# Reshaping a minibinder against a nucleotidyltransferase domain

A tyrosine, able both to pack with its ring and to hydrogen bond with its hydroxyl, sits among leucines and lysines on a helical face of our target. That target is a polymerase beta nucleotidyltransferase domain-containing protein from Candidatus Pacearchaeota. Every structure and binding effect described here is a computer prediction rather than a measurement.

Target sequence: MIRNRINTQFRIETKFEDIGKIAEEIAKIKSVKAVYLFGSCTTGKSHHFSDIDICVIGDLNEKDKYRALSPLSDNLDIVFFELLPIYIKIRVFTEGKPIIMKDLEAINRLKLRTLSEYLDFKPALNKFCMETLKCTIE

Starting binder, 80 residues: NEFPRILEKVQRLVKNGKLEITDLLFIIIMLREFKGKDEDAKKLLKFVKEVFKQMKKYFPDDGEEFSEFFEEVIEEVFEE

A model of the two together, with the target as the first chain:
């Protein structure tokens, strides 16, 4: 009984005004190069409850990833750029907003590499898939 | 070296009919920071602008909802 009430009372909700402070804490990790804010479509079989998505860009080892996840909450998701599908990586840069930029030159190189990989993938990506993603964004 | 390689890929996609208007927008948005800093990036963005004009000429209904936004981005990036 007390455990169930305590669990309900300790649900953590992240306020939008706190995102900057959270990103600054994540950026204290040396391997972090940038932090992006972006929206994601929460349709299909992914049952995400988050309204806020933060994308962490950098060469984080497992210890750094655990540290970066410490501000997780019921409405905040934290994702690592390197683990994203290529079509989501492109949307981070085109639809996302950088809220922390520690190494602009590294991010610019990553943008070019990401764009190049997207163009290599493009012959395999059918038009229907792209139109479906576009509709769900709206 | 990166920009000429990207340009080659864009040219191949145009030749094969696999490039869409949204791809052009992605390229412009992602590369606009390089316009004043790299001549090969400037060449790539000029090619992308020309491809957009050709696509609108032959496929006037494609990306109609993006046309005004695309023109604003092109003017911002190319400005001259």
């Amino acid at each position: 009984m007390i455990r169930n009430r305590i669990n309900t009372q300790f649900r953590i909700e992240t306020k939008f005004e706190d995102i900057g402070k959270i990103a600054e804490e994540i950026a204290k990790i040396k391997s972090v190069k940038a932090v992006y804010l972006f929206g994601s479509c929460t349709t299909g079989k992914s049952h995400h409850f988050s309204d806020i998505d933060i994308c962490v860009i950098g060469d984080l080892n497992e210890k750094d990833k655990y540290r970066a996840l410490s501000p997780l909450s019921d409405n905040l998701d934290i994702v690592f750029f390197e683990l994203l599908p290529i079509y989501i990586k492109i949307r981070v840069f085109t639809e996302g907003k950088p809220i922390i930029m520690k190494d602009l030159e590294a991010i610019n190189r990553l943008k070019l590499r990401t764009l190049s990989e997207y163009l290599d993938f493009k012959p395999a990506l059918n038009k229907f898939c792209m139109e479906t993603l576009k509709c769900t964004i709206e | 070296n990166e920009f000429p390689r990207i340009l080659e890929k864009v040219q191949r996609l145009v030749k094969n009919g696999k490039l869409e208007i949204t791809d052009l927008l992605f390229i412009i948005i992602m590369l606009r920071e390089f316009k004043g800093k790299d001549e090969d990036a400037k060449k790539l963005l000029k090619f992308v602008k020309e491809v957009f004009k050709q696509m609108k000429k032959y496929f006037p209904d494609d990306g109609e909802e993006f046309s005004e936004f695309f023109e604003e981005v092109i003017e911002e990036v190319f400005e001259e």

The binder's first two helices lie against a site that includes the tyrosine, the target's Tyr118. Each round makes swaps in the template, meaning the best binder so far, and is compared with it.

## Round 1: What do Lys9 to Leu and Glu65 to Thr do?

The variant ranks lower. In helix 1, Lys9 hydrogen bonds to the target's Ser116, forms a salt bridge with Asp120 and packs on Leu119. Leucine cannot make those polar bonds and holds no steady contact. The binder sits differently, with its loop residue Thr65 meeting the target's Ile90, so neither swap can be blamed alone.

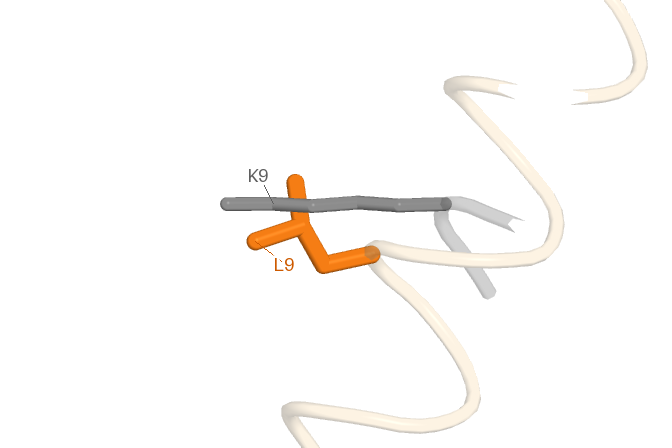
Lys9 to Leu, with the old side chain gray, the new one orange and no target residue (blue in these close-ups) near enough to draw. These views use one predicted model apiece and draw its polar contacts as dashes; the text counts only contacts that most of the models share.

## Round 2: How do Phe3 to Leu and Phe26 to His fare?

Predicted affinity barely changes. Leu3 takes over the packing on the target's Leu112. In helix 2, the smaller, more polar His26 keeps the target's Ile90 and Thr94 but loses Tyr118. A shift in pose brings new contacts, including ones to the target's Thr132 and Leu133, which may compensate.

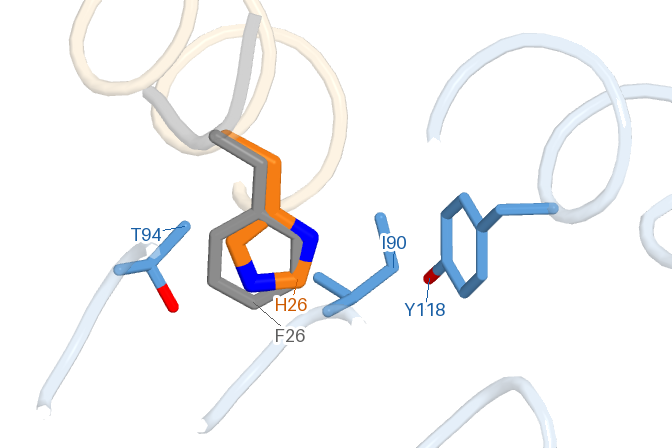
Phe26 to His beside the target's Ile90, Thr94 and Tyr118.

## Round 3: What follows from Leu13 to Thr, Glu20 to Arg and Leu31 to Ile?

Predicted affinity decreases sharply, and no reliable pose emerges. In the template, Leu13 and Leu31 rest on the target's Leu119 and Leu115, while the loop's Glu20 pairs with its Lys122. Arginine would put like charges together, a plausible cause, though the altered packing could matter too.

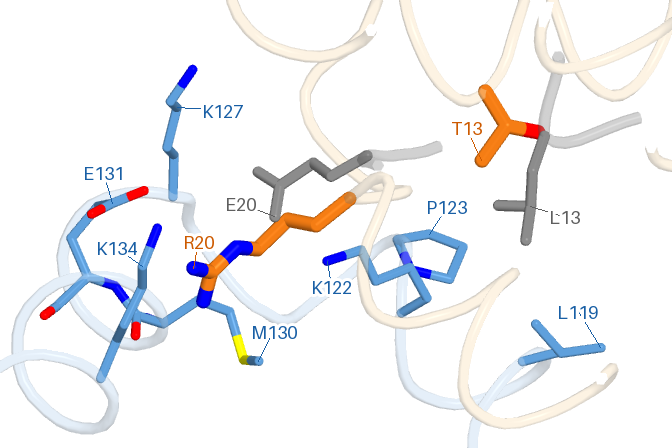
Glu20 to Arg and Leu13 to Thr, overlaid on the template's pose near the target's Leu119, Lys122 and Pro123.

## Round 4: Where do Lys9 to Tyr and Phe34 to His lead?

They lead to a lower rank and a different pose. Tyr9 loses lysine's bonds to the target's Ser116 and Asp120, and His34 gives up phenylalanine's packing on its Asn108 and Leu112. Both uncharged replacements for Lys9 accompany a changed pose, suggesting that the salt bridge helps position the binder.

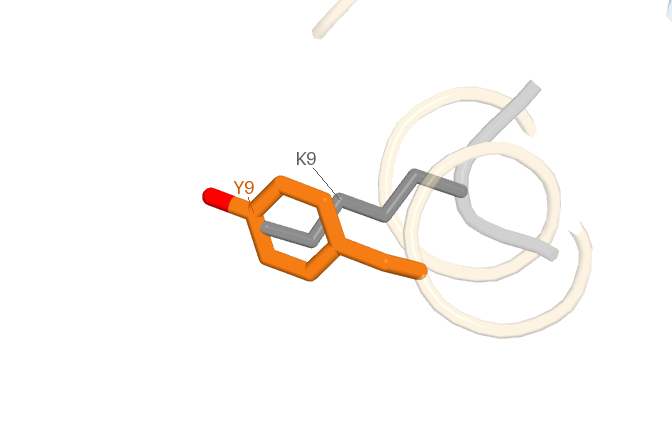
Lys9 to Tyr, with no target residue close enough to show.

## Round 5: What comes of Asp23 to Ala, Ile29 to Arg and Leu31 to Val?

This design ranks far lower, and its placement is uncertain. Asp23, in helix 2, hydrogen bonds to the target's Tyr118 and pairs with its Lys122; alanine can do neither. The other swaps alter side chains that pack on the target's Thr94 and Leu115, so the cause may be shared.

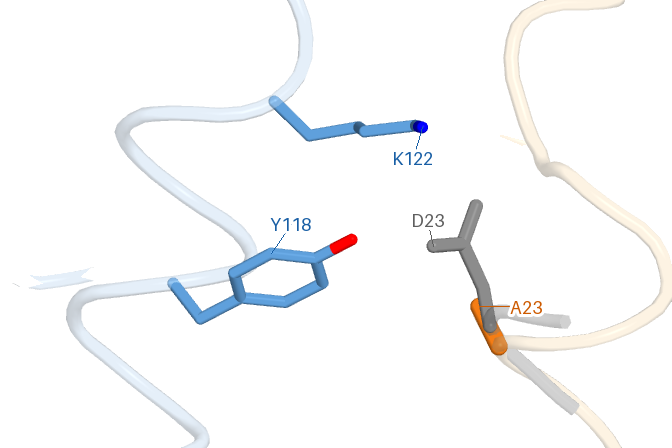
Asp23 to Ala, overlaid on the template's pose beside the target's Tyr118 and Lys122.

## Round 6: What about Asp23 to Leu with Phe66 to Gly?

Predicted affinity decreases steeply, leaving no trustworthy pose. Leucine is close to aspartate in size but offers the target's Tyr118 and Lys122 no polar partner. That again points to the carboxylate. Phe66 has no steady target contact, although glycine there could loosen the binder's loop.

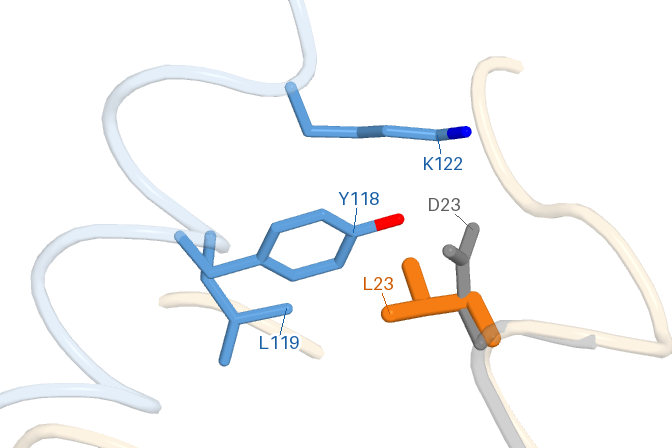
Asp23 to Leu, overlaid on the template's pose near the target's Tyr118, Leu119 and Lys122.

## Round 7: What does Phe69 to Pro do?

It ranks higher and becomes the template. Neither residue at this helix 4 position steadily touches the target, but the pose shifts and the binder's Phe70 now packs on the target's Glu95. Proline restricts the backbone, so the benefit probably comes indirectly, through the binder's shape.

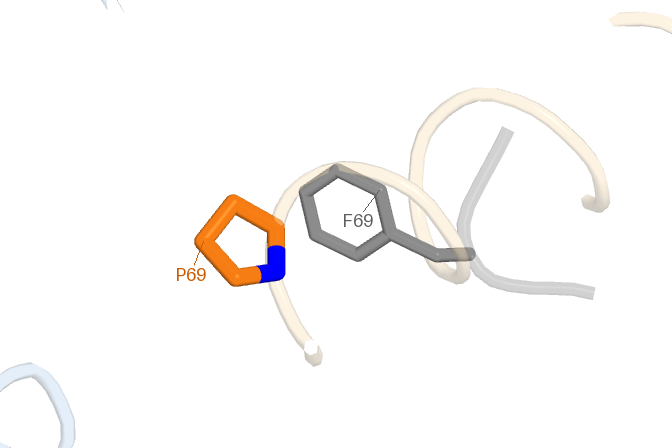
Phe69 to Pro, with no target residue within drawing distance.

## Round 8: How do Phe26 to Met and Lys37 to Gln compare?

Predicted affinity increases, and both swaps carry forward. Met26 keeps phenylalanine's contacts with the target's Ile90, Thr94 and Tyr118, and its flexible chain may fit them more comfortably. Loop position 37 has no steady contact before or after, and the binder's Phe70 leaves the target's Glu95. The contacts do not settle which swap helps.

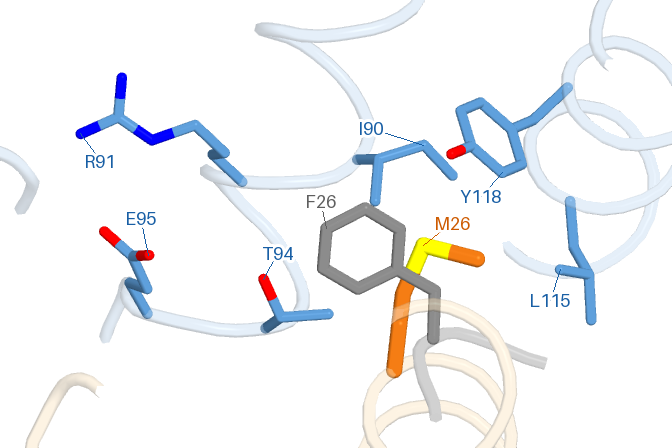
Phe26 to Met among target residues including Ile90, Thr94 and Tyr118.

## Round 9: What happens with Phe3 to Leu, Ser67 to Asn and Glu68 to Lys?

The variant ranks much lower. Leu3 still packs on the target's Leu112, Asn67 loses serine's faint touch on its Glu95, and position 68 remains without a steady partner. The binder's Ile6 gains the target's Ser116, while Ile27 loses its Leu115. Leu3 was tolerated in round 2, so suspicion leans toward the other swaps, but these modest changes hardly explain the drop.

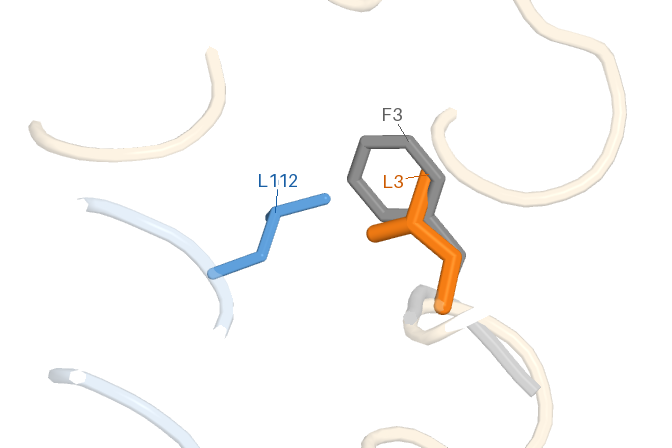
Phe3 to Leu next to the target's Leu112.

## Round 10: What is the effect of Phe34 to Val?

Predicted affinity decreases. Val34 keeps the target's Asn108 and Leu112 and adds Lys111, but the binder's Leu31 loses the target's Leu115. The smaller side chain perhaps leaves looser packing in this template, despite its new neighbor.

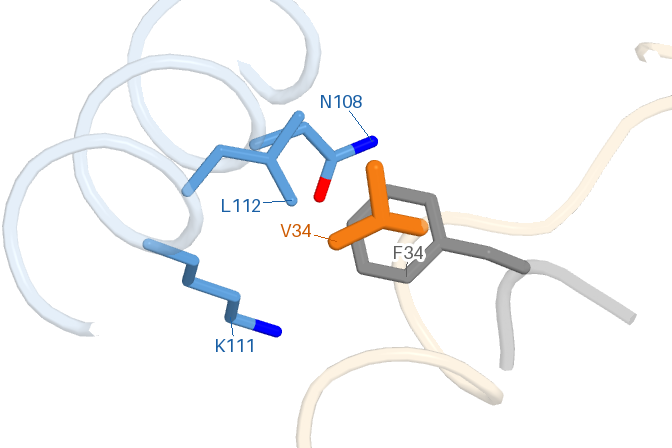
Phe34 to Val facing the target's Asn108, Lys111 and Leu112.

## Round 11: How does Ile6 to Val fare?

It ranks below the template. Ile6, in helix 1, packs on the target's Leu112 and Leu115, whereas valine, one carbon smaller, only grazes them. The binder's Phe34 also loses the target's Leu112. This nonpolar patch seems to need isoleucine's reach.

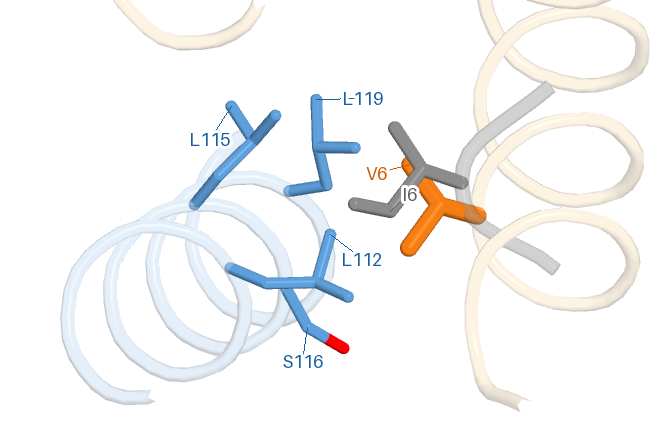
Ile6 to Val near the target's Leu112, Leu115, Ser116 and Leu119.

## Round 12: What do Lys18 to Trp, Met30 to Ile and Phe34 to Val do together?

The trio ranks higher and forms the new template. Loop residue Lys18 only brushes the target's Lys122 and Asn126; Trp18 packs on its Pro123 and Asn126, with a backbone hydrogen bond to the latter. Ile30 retains the target's Ile90, Thr94, Lys111 and Leu115 but loses Phe93, and Val34 again adds Lys111.

As the pose shifts, the binder's Ser67 and Phe70 engage the target's Glu95, while Ile6 and Leu31 lose its Leu112 and Leu115, respectively. Val34 alone ranked lower, so the gain probably depends on its companions. Tryptophan's broad ring against proline is an appealing explanation, but is never tested alone.

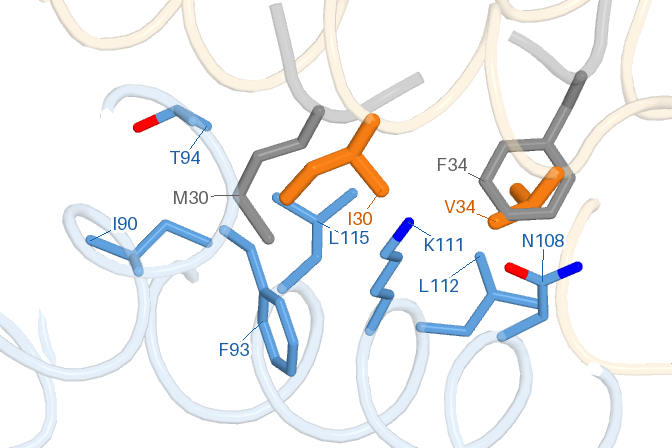
Met30 to Ile and Phe34 to Val against target residues including Thr94, Lys111, Leu112 and Leu115.

## Round 13: What does Glu33 to Asp do?

The rank stays about level. Both acids form a salt bridge from helix 2 to the target's Lys111, whose long, flexible side chain can presumably accommodate either length.

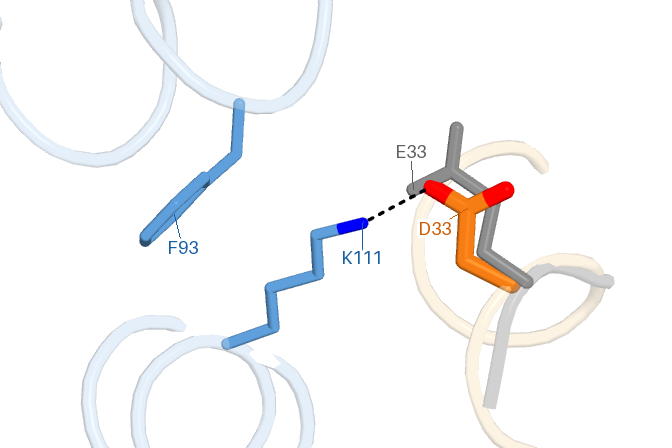
Glu33 to Asp beside the target's Phe93 and Lys111.

## Round 14: What of Glu2 to Met, Glu33 to Asp and Lys43 to Val?

Predicted affinity is essentially unchanged. Met2 packs on the target's Leu112, where Glu2 by now has no steady contact, and Asp33 keeps the bridge to its Lys111. Position 43, in helix 3, remains out of steady contact. Extra packing near the binder's tip brings no evident reward.

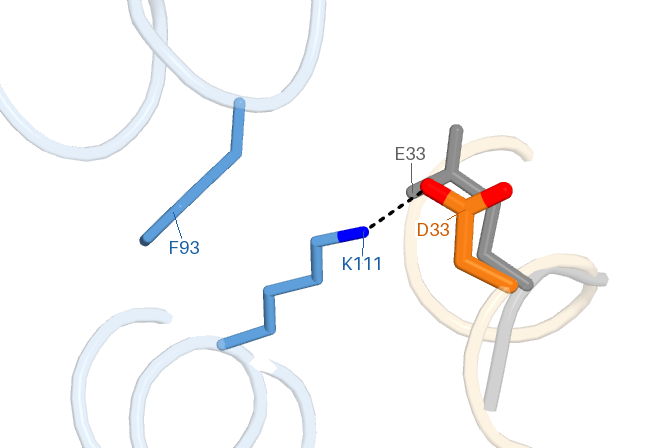
Glu33 to Asp with the target's Lys111 and Phe93 nearby.

## Round 15: What follows from Ile29 to Lys?

The two designs rank about equally. Lys29 packs on the target's Thr94 as isoleucine does, probably through the hydrocarbon part of its side chain. This helix 2 position appears to tolerate a charge.

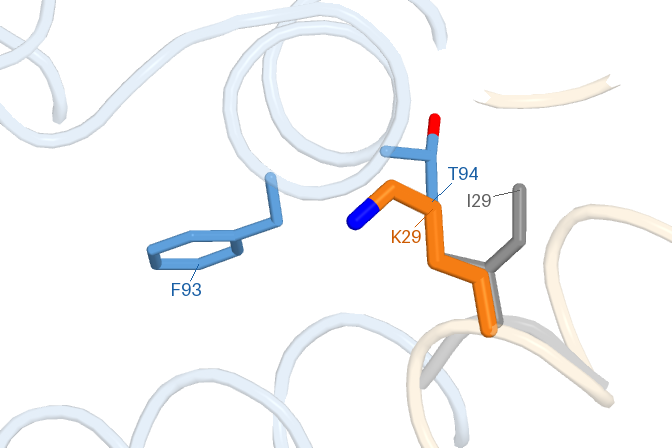
Ile29 to Lys near the target's Phe93 and Thr94.

## Round 16: How do Glu2 to Met, Glu33 to Asp and Phe66 to Met fare?

Predicted affinity holds roughly steady. Met2 again gains the target's Leu112, and Asp33 preserves the pairing with its Lys111. Met66 skims the target's Lys45, where phenylalanine has no steady contact, apparently too lightly to matter.

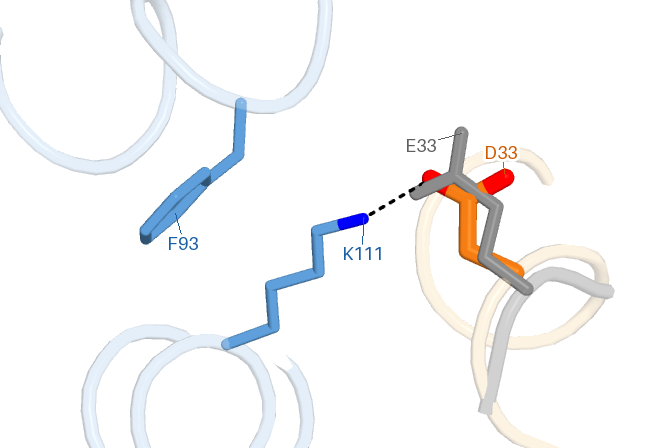
Glu33 to Asp alongside the target's Phe93 and Lys111.

## What this target wants from a binder

The best design comes from round 12 and ranks far higher than the start. It carries Lys18 to Trp, Phe26 to Met, Met30 to Ile, Phe34 to Val, Lys37 to Gln and Phe69 to Pro.

Final binder: NEFPRILEKVQRLVKNGWLEITDLLMIIIILREVKGQDEDAKKLLKFVKEVFKQMKKYFPDDGEEFSEPFEEVIEEVFEE

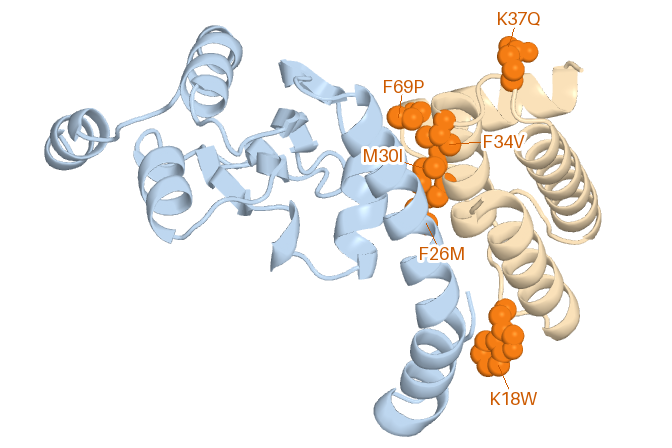
The final complex, with the target pale blue, the binder pale orange and side chains that differ from the start as orange spheres.

The predictions favor a nonpolar center bordered by complementary charges. The binder's Phe3, Ile6, Leu13, Ile27 and Ile30 cover the target's Leu112, Leu115 and Leu119, while Met26 spans its Ile90, Thr94 and Tyr118. Around them, the binder's Lys9 meets the target's Ser116 and Asp120, Asp23 meets Tyr118 and Lys122, Glu20 also meets Lys122, and either acid at position 33 meets Lys111.

At the edges, the favored design sets Trp18 against the target's Pro123 and Asn126, and Ser67 and Phe70 against its Glu95. Proline at binder position 69 seems to help indirectly, and position 29 accepts isoleucine or lysine.

The predictions argue against shortening the binder's Ile6, or trimming Phe34 to valine on its own. They also discourage removing the charge of Lys9 or Asp23, or reversing that of Glu20, although each of those warnings rests on swaps made in combination.